Designing a minibinder against CbrC

The target is UPF0167 protein CbrC, with the sequence: MTQNIRPLPQFKYHPKPLETGAFEQDKTVECDCCEQQTSVYYSGPFYCVDEVEHLCPWCIADGSAAEKFAGSFQDDASIEGVEFEYDEEDEFAGIKNTYPDEMLKELVERTPGYHGWQQEFWLAHCGDFCVFIGYVGWNDIKDRLDEFANLEEDCENFGIRNSDLAKCLQKGGHCQGYLFRCLHCGKLRLWGDFS

The starting minibinder is: GIKERLKEIFLEKVLKFFEEYPDEDLDDEKKEEFLEYLIKNMEFALEVAMRIAKKKGYTEEQLEKLFQNFLRKFFRKFRR

Structure prediction before any mutation:
């Protein structure tokens, strides 16, 4: 009982994980990393060989889950600004990383992921990763269009015309929006996908 | 090869999913659209799994486990 008052860790790139639903509270489970009971847990994306179902927030934030399972919460090739290298046979040979290693590790190894319909993608702006704010539809953004750095370009990047956004974008719908914010300039960015 | 083995694993899970999926809610056209979505995501999942396996030097058995874990979580979102 007393351990349930421990404050949640802060996550630089995912600051409100209870509001986004990345952390769940519907039951008490055993954290697969520290093996302690937790009433707040993560069951989202986590790329590893072991069968990992539940992680407590503290094992994510301090990096122990990623270390114990040699896992990652984001695919580093699914981050804006990362370039791929291919060998002479057109097979993946590596990533031309343009971000400092410690910055990338914060996102990939110590940040809870989010759920998309397709492969999750993480936006960047002003030389840093954006903050994931949450899921959005048209009604969530229609009065904030001037807060976006370049909404038309964002829509083109995930395959929708800006003119179709009002008709198609729906939280939990076939075309879902993922809202991000730049830590440095404060502008909004939009990602999206289809089910 | 390993890619063909992973594709067979995915297709087996797709077949099992359709056997359990309620027919009364979907007609044939919507089932075809859902299948197209699943195939597109299989291609993405294969690319992600292969990149991670190459980056970390995984054996074929480790790659299969990584892929199985991904598929388990992928299909879970459709049972809610």
């Amino acid at each position: 009982m007393t351990q349930n008052i421990r404050p949640l860790p802060q996550f630089k790139y995912h600051p409100k994980p209870l509001e986004t639903g990345a952390f769940e509270q519907d039951k008490t489970v055993e954290c697969d990393c520290c093996e302690q009971q937790t009433s707040v847990y993560y069951s989202g994306p986590f790329y590893c060989v072991d069968e990992v179902e539940h992680l407590c927030p503290w094992c994510i934030a301090d990096g122990s889950a990623a270390e114990k399972f040699a896992g990652s919460f984001q695919d580093d090739a699914s981050i804006e600004g990362v370039e791929f290298e291919y060998d002479e046979e057109d097979e993946f040979a590596g990533i031309k990383n343009t971000y400092p290693d410690e910055m990338l590790k914060e996102l990939v190894e110590r940040t809870p992921g989010y759920h998309g319909w397709q492969q999750e993608f993480w936006l960047a702006h002003c030389g840093d990763f954006c903050v994931f704010i949450g899921y959005v539809g048209w009604n969530d953004i229609k009065d904030r269009l001037d807060e976006f750095a370049n909404l038309e370009e964002d829509c083109e990047n995930f395959g929708i015309r800006n003119s179709d956004l009002a008709k198609c974008l729906q939280k939990g719908g076939h075309c879902q929006g993922y809202l991000f914010r730049c830590l440095h300039c404060g502008k909004l960015r939009l990602w999206g996908d289809f089910s | 090869g390993i890619k063909e083995r992973l594709k067979e694993i995915f297709l087996e899970k797709v077949l099992k999913f359709f056997e359990e999926y309620p027919d009364e809610d979907l007609d044939d056209e919507k089932k075809e659209e859902f299948l197209e979505y699943l195939i597109k995501n299989m291609e993405f999942a294969l690319e992600v799994a292969m990149r991670i396996a190459k980056k970390k030097g995984y054996t074929e058995e480790q790659l299969e486990k990584l892929f199985q874990n991904f598929l388990r979580k992928f299909f879970r979102k459709f049972r809610r």

All structures and binding outcomes here come from computation rather than experiment.

What follows from mutating the starting binder's lysine 40 to arginine, tyrosine 58 to glutamate and glutamine 62 to isoleucine? Predicted affinity falls sharply, so the start remains the reference. Positions 40 and 62 only graze the target before and after. Loop residue Tyr58, however, rests against the target's Val49, and glutamate loses that contact, perhaps because a charged group covers valine poorly.

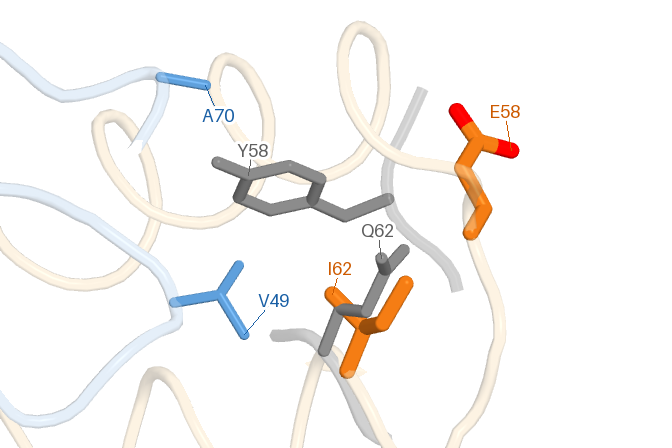
Tyrosine 58 to glutamate and glutamine 62 to isoleucine near target Val49 and Ala70, with old side chains gray, new ones orange and target residues blue. These views use one predicted model apiece and draw its polar contacts as dashes; the text goes by what most predictions agree on, which may be fewer bonds.

How does the binder fare with arginine 51 to valine, isoleucine 52 to valine and phenylalanine 74 to asparagine? Predicted affinity falls steeply, and no reliable pose emerges. In the reference's second helix, Arg51 forms a salt bridge with target Asp75, and Ile52 meets target Tyr47. Valine is shorter than either and uncharged, though the third helix's loss of Phe74 may also matter.

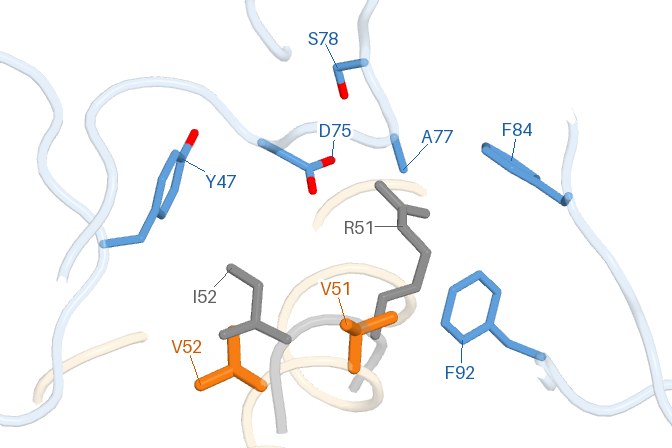
Arginine 51 to valine and isoleucine 52 to valine, overlaid on the earlier pose near target Tyr47, Asp75 and Phe92.

What about arginine 51 to serine, lysine 55 to alanine and glutamine 62 to methionine? Predicted affinity falls a long way. The salt bridges to target Asp75 and Asp76 both disappear. Ser51 touches target Phe84 and Met62 reaches target Val49, but these contacts apparently cannot replace positive charge at an acidic loop.

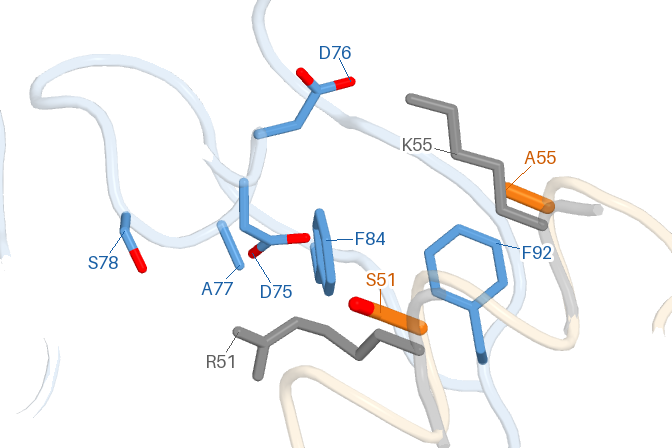
Arginine 51 to serine and lysine 55 to alanine near target Asp75, Asp76 and Phe84.

What happens with phenylalanine 44 to tryptophan, isoleucine 52 to histidine and lysine 55 to arginine? Predicted affinity rises, making this the reference. Trp44 reaches target Gln118, where phenylalanine had no lasting contact. His52 keeps the packing against target Tyr47 and adds a hydrogen bond to Asp75. Arg55 retains the bridge to target Asp76 while lying against Phe92 and Ile95. Any of these second-helix mutations could contribute.

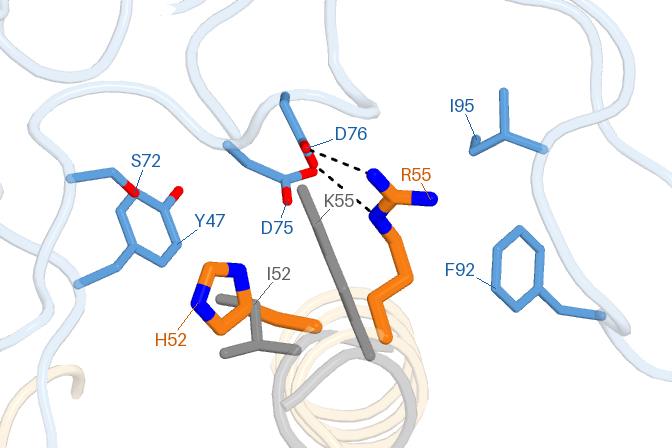
Lysine 55 to arginine and isoleucine 52 to histidine near target Tyr47, Asp75, Asp76 and Phe92.

Where do arginine 55 to lysine, leucine 66 to lysine and arginine 72 to glutamate lead? Predicted affinity falls heavily, with no dependable pose. In the third helix, Leu66 had packed against target Tyr47 and Cys48, and Arg72 had paired with target Glu53. Putting charge into the first contact and reversing it at the second are plausible causes.

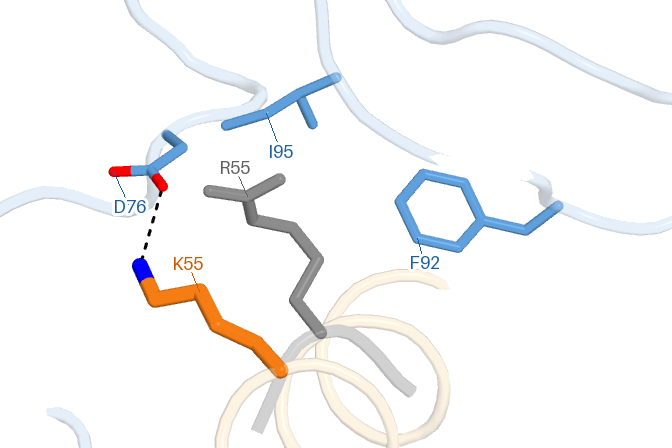
Arginine 55 to lysine near target Asp76, Phe92 and Ile95.

How do valine 48 to phenylalanine and lysine 54 to isoleucine compare with the reference? Predicted affinity rises, and both mutations carry forward. Phe48 stays against target Tyr47, trading Gln119 for Asp75. Ile54 gives up lysine's hydrogen bond to the backbone of target Phe92 but still packs against that residue. Nonpolar bulk may suit these aromatic neighbors, although the pose also shifts, bringing the binder's first helix to target Asp90 and Glu91.

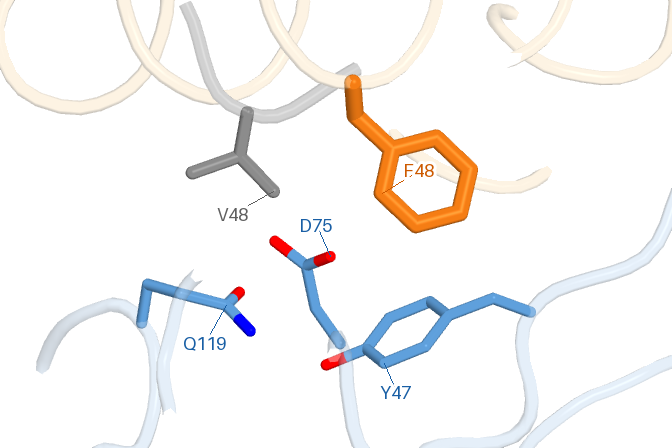
Valine 48 to phenylalanine near target Tyr47, Asp75 and Gln119.

What is the effect of leucine 15 to arginine, methionine 50 to tyrosine and lysine 73 to leucine? Predicted affinity holds about level, and the reference stays. Position 15, in the first helix, has no stable target contact either way. Leu73 meets target Pro45 and Tyr47 as lysine did. Tyr50 keeps methionine's packing with target Phe92 but loses Tyr86 and Glu91.

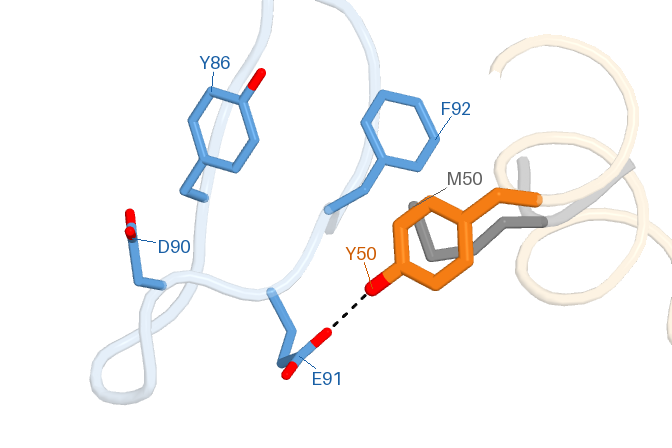
Methionine 50 to tyrosine near target Tyr86, Glu91 and Phe92.

What comes of lysine 40 to glycine, phenylalanine 48 to leucine and arginine 55 to lysine? Predicted affinity falls markedly. Leu48 loses target Tyr47, and Lys55 loses the salt bridge to target Asp76. Gly40 gives up only glancing contacts, but glycine may also loosen the second helix.

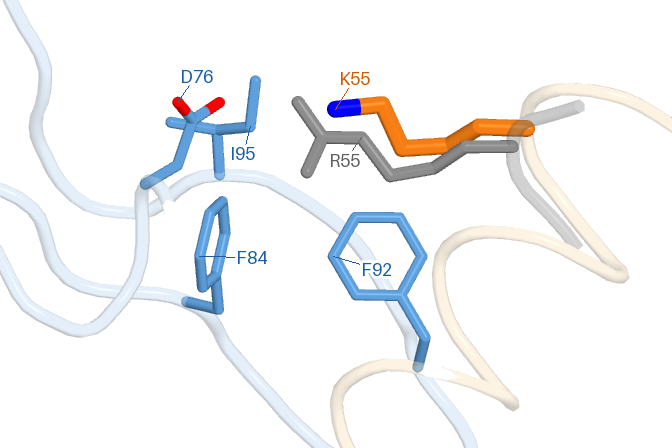
Arginine 55 to lysine near target Asp76 and Phe92.

Suppose the mutations are leucine 15 to arginine, lysine 73 to leucine and arginine 76 to lysine? Predicted affinity rises, and this becomes the reference. Arg15 makes no steady target contact, Leu73 rests on target Pro45, and Lys76 hydrogen-bonds to the backbone of target Ser43, which arginine only brushed. The earlier trial with Arg15 and Leu73 suggests that adding Lys76, keeping Met50, or both make the difference. Arg76 formed the same bond in that trial, so the bond alone cannot explain the gain.

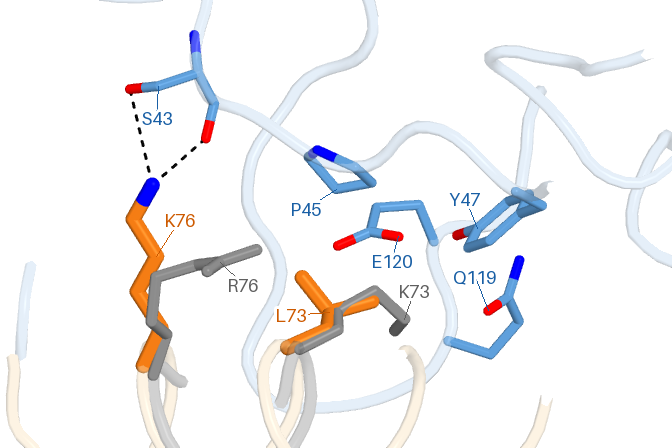
Lysine 73 to leucine and arginine 76 to lysine near target Ser43, Pro45 and Tyr47.

What do isoleucine 2 to alanine and arginine 51 to isoleucine do? Predicted affinity falls. Ala2 no longer reaches target Glu91. Ile51 preserves packing with target Phe84 and Phe92 but loses Ala77 and the Asp75 salt bridge, suggesting that nonpolar contact does only part of arginine's job.

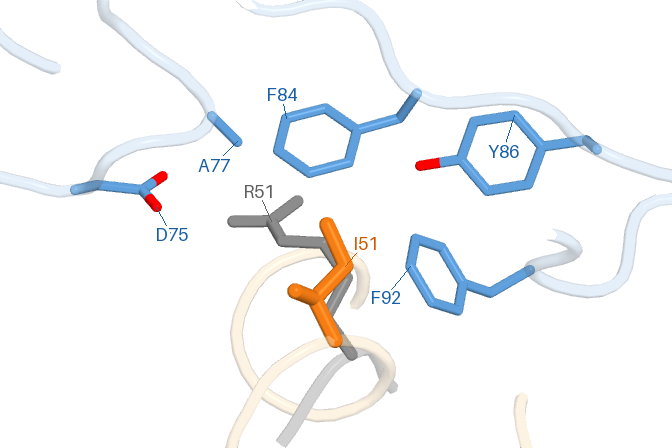
Arginine 51 to isoleucine near target Asp75, Phe84 and Phe92.

How does the design respond to proline 22 to valine, asparagine 41 to phenylalanine and methionine 50 to tyrosine? Predicted affinity falls sharply. Loop position 22 has no steady target contact before or after. Phe41 hydrogen-bonds through its backbone to target Gln118, which asparagine only skimmed. Tyr50 bonds to target Glu91 but loses methionine's packing against Tyr86 and Glu91, perhaps because a rigid ring fits less readily.

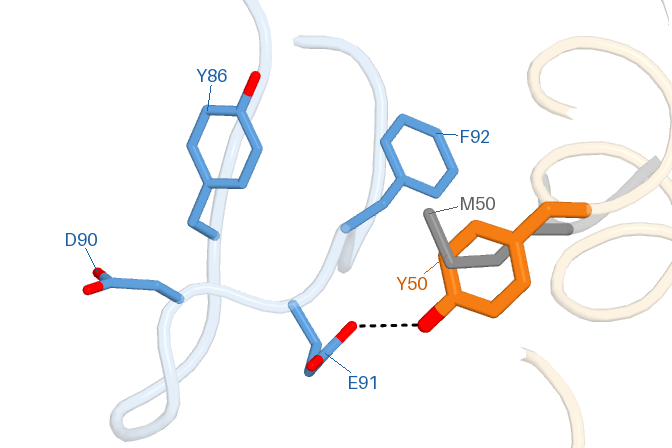
Methionine 50 to tyrosine near target Tyr86 and Glu91.

And asparagine 41 to phenylalanine, glutamate 47 to methionine and methionine 50 to tyrosine? Predicted affinity falls. Phe41 only grazes target Gln118, and Met47 cannot keep glutamate's hydrogen bond to target Tyr86. Tyr50 bonds to target Glu91 and touches Phe92, but it too loses Tyr86.

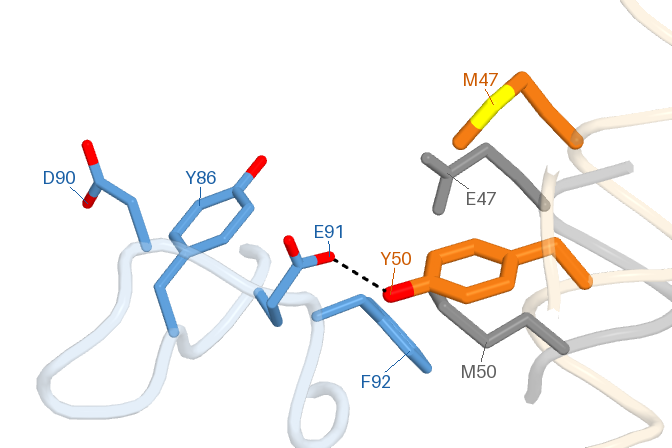
Methionine 50 to tyrosine and glutamate 47 to methionine near target Tyr86, Glu91 and Phe92.

What if asparagine 41 to phenylalanine and methionine 50 to tyrosine come alone? Predicted affinity falls steeply. The pose shifts, leaving Phe41 barely in reach of target Trp117 and Tyr50 of target Glu91. The pair is thus enough to cause a large loss. Since Tyr50 appeared earlier without an overall penalty, Phe41 or the combination is suspect. The contacts do not explain why adding Met47 softens the fall.

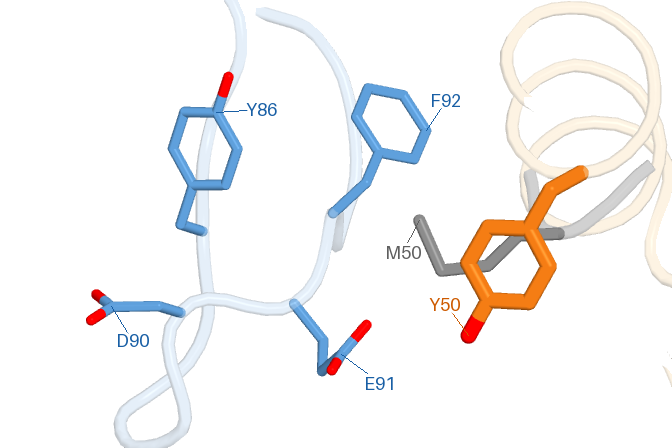
Methionine 50 to tyrosine near target Tyr86, Asp90 and Glu91.

What results from tyrosine 58 to arginine and leucine 66 to proline? Predicted affinity falls greatly, and the binder finds no convincing pose. Tyr58 had covered target Val49, while Leu66 only lightly touched Cys48 and Val49. Removing the ring may hurt, and proline probably disrupts the third helix.

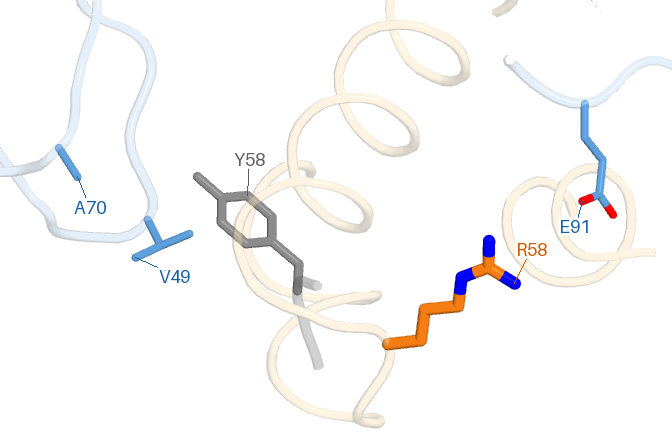
Tyrosine 58 to arginine, overlaid on the earlier pose near target Val49, Ala70 and Glu91.

What changes with leucine 73 to glutamine and lysine 77 to asparagine? Predicted affinity falls. Polar Gln73 only skims target Pro45, where leucine packed. Shorter, neutral Asn77 bonds to target His115, but gives up lysine's salt bridge to Glu120 and its hydrogen bonds to the Gly116 and Gln118 backbone, probably a poor exchange.

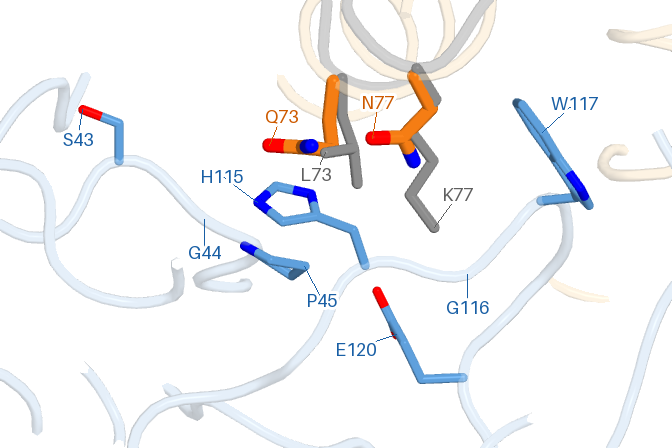
Lysine 77 to asparagine and leucine 73 to glutamine near target Pro45, His115, Gly116 and Glu120.

The best design is therefore the reference carrying Arg15, Trp44, Phe48, His52, Ile54, Arg55, Leu73 and Lys76. Its modelled interface is confident, and its predicted affinity is far above the start's.

Its sequence is: GIKERLKEIFLEKVRKFFEEYPDEDLDDEKKEEFLEYLIKNMEWALEFAMRHAIRKGYTEEQLEKLFQNFLRLFFKKFRR

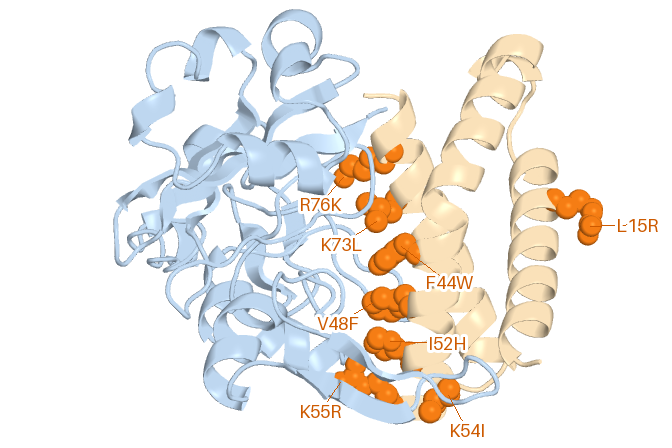
The final complex, with the target pale blue, the binder pale orange and side chains that differ from the start as orange spheres.

The predictions favor long, positive side chains facing this target's acidic loops: binder Arg51 at target Asp75, Arg55 at Asp76 and Lys77 at Glu120. They also favor aromatic or nonpolar packing, with binder Trp44 and Phe48 against target Tyr47, Met50 against Tyr86, Ile54 against Phe92, Tyr58 against Val49 and Leu73 against Pro45. Binder Tyr37, Asn69 and Lys76 add hydrogen bonds to the target's backbone.

Predicted affinity falls in designs that remove those positive charges, place charge at binder position 58 or 66, introduce glycine or proline into the contacting helices, or combine Phe41 with Tyr50. Because every trial changes several residues, these preferences are better supported as combinations than as single mutations.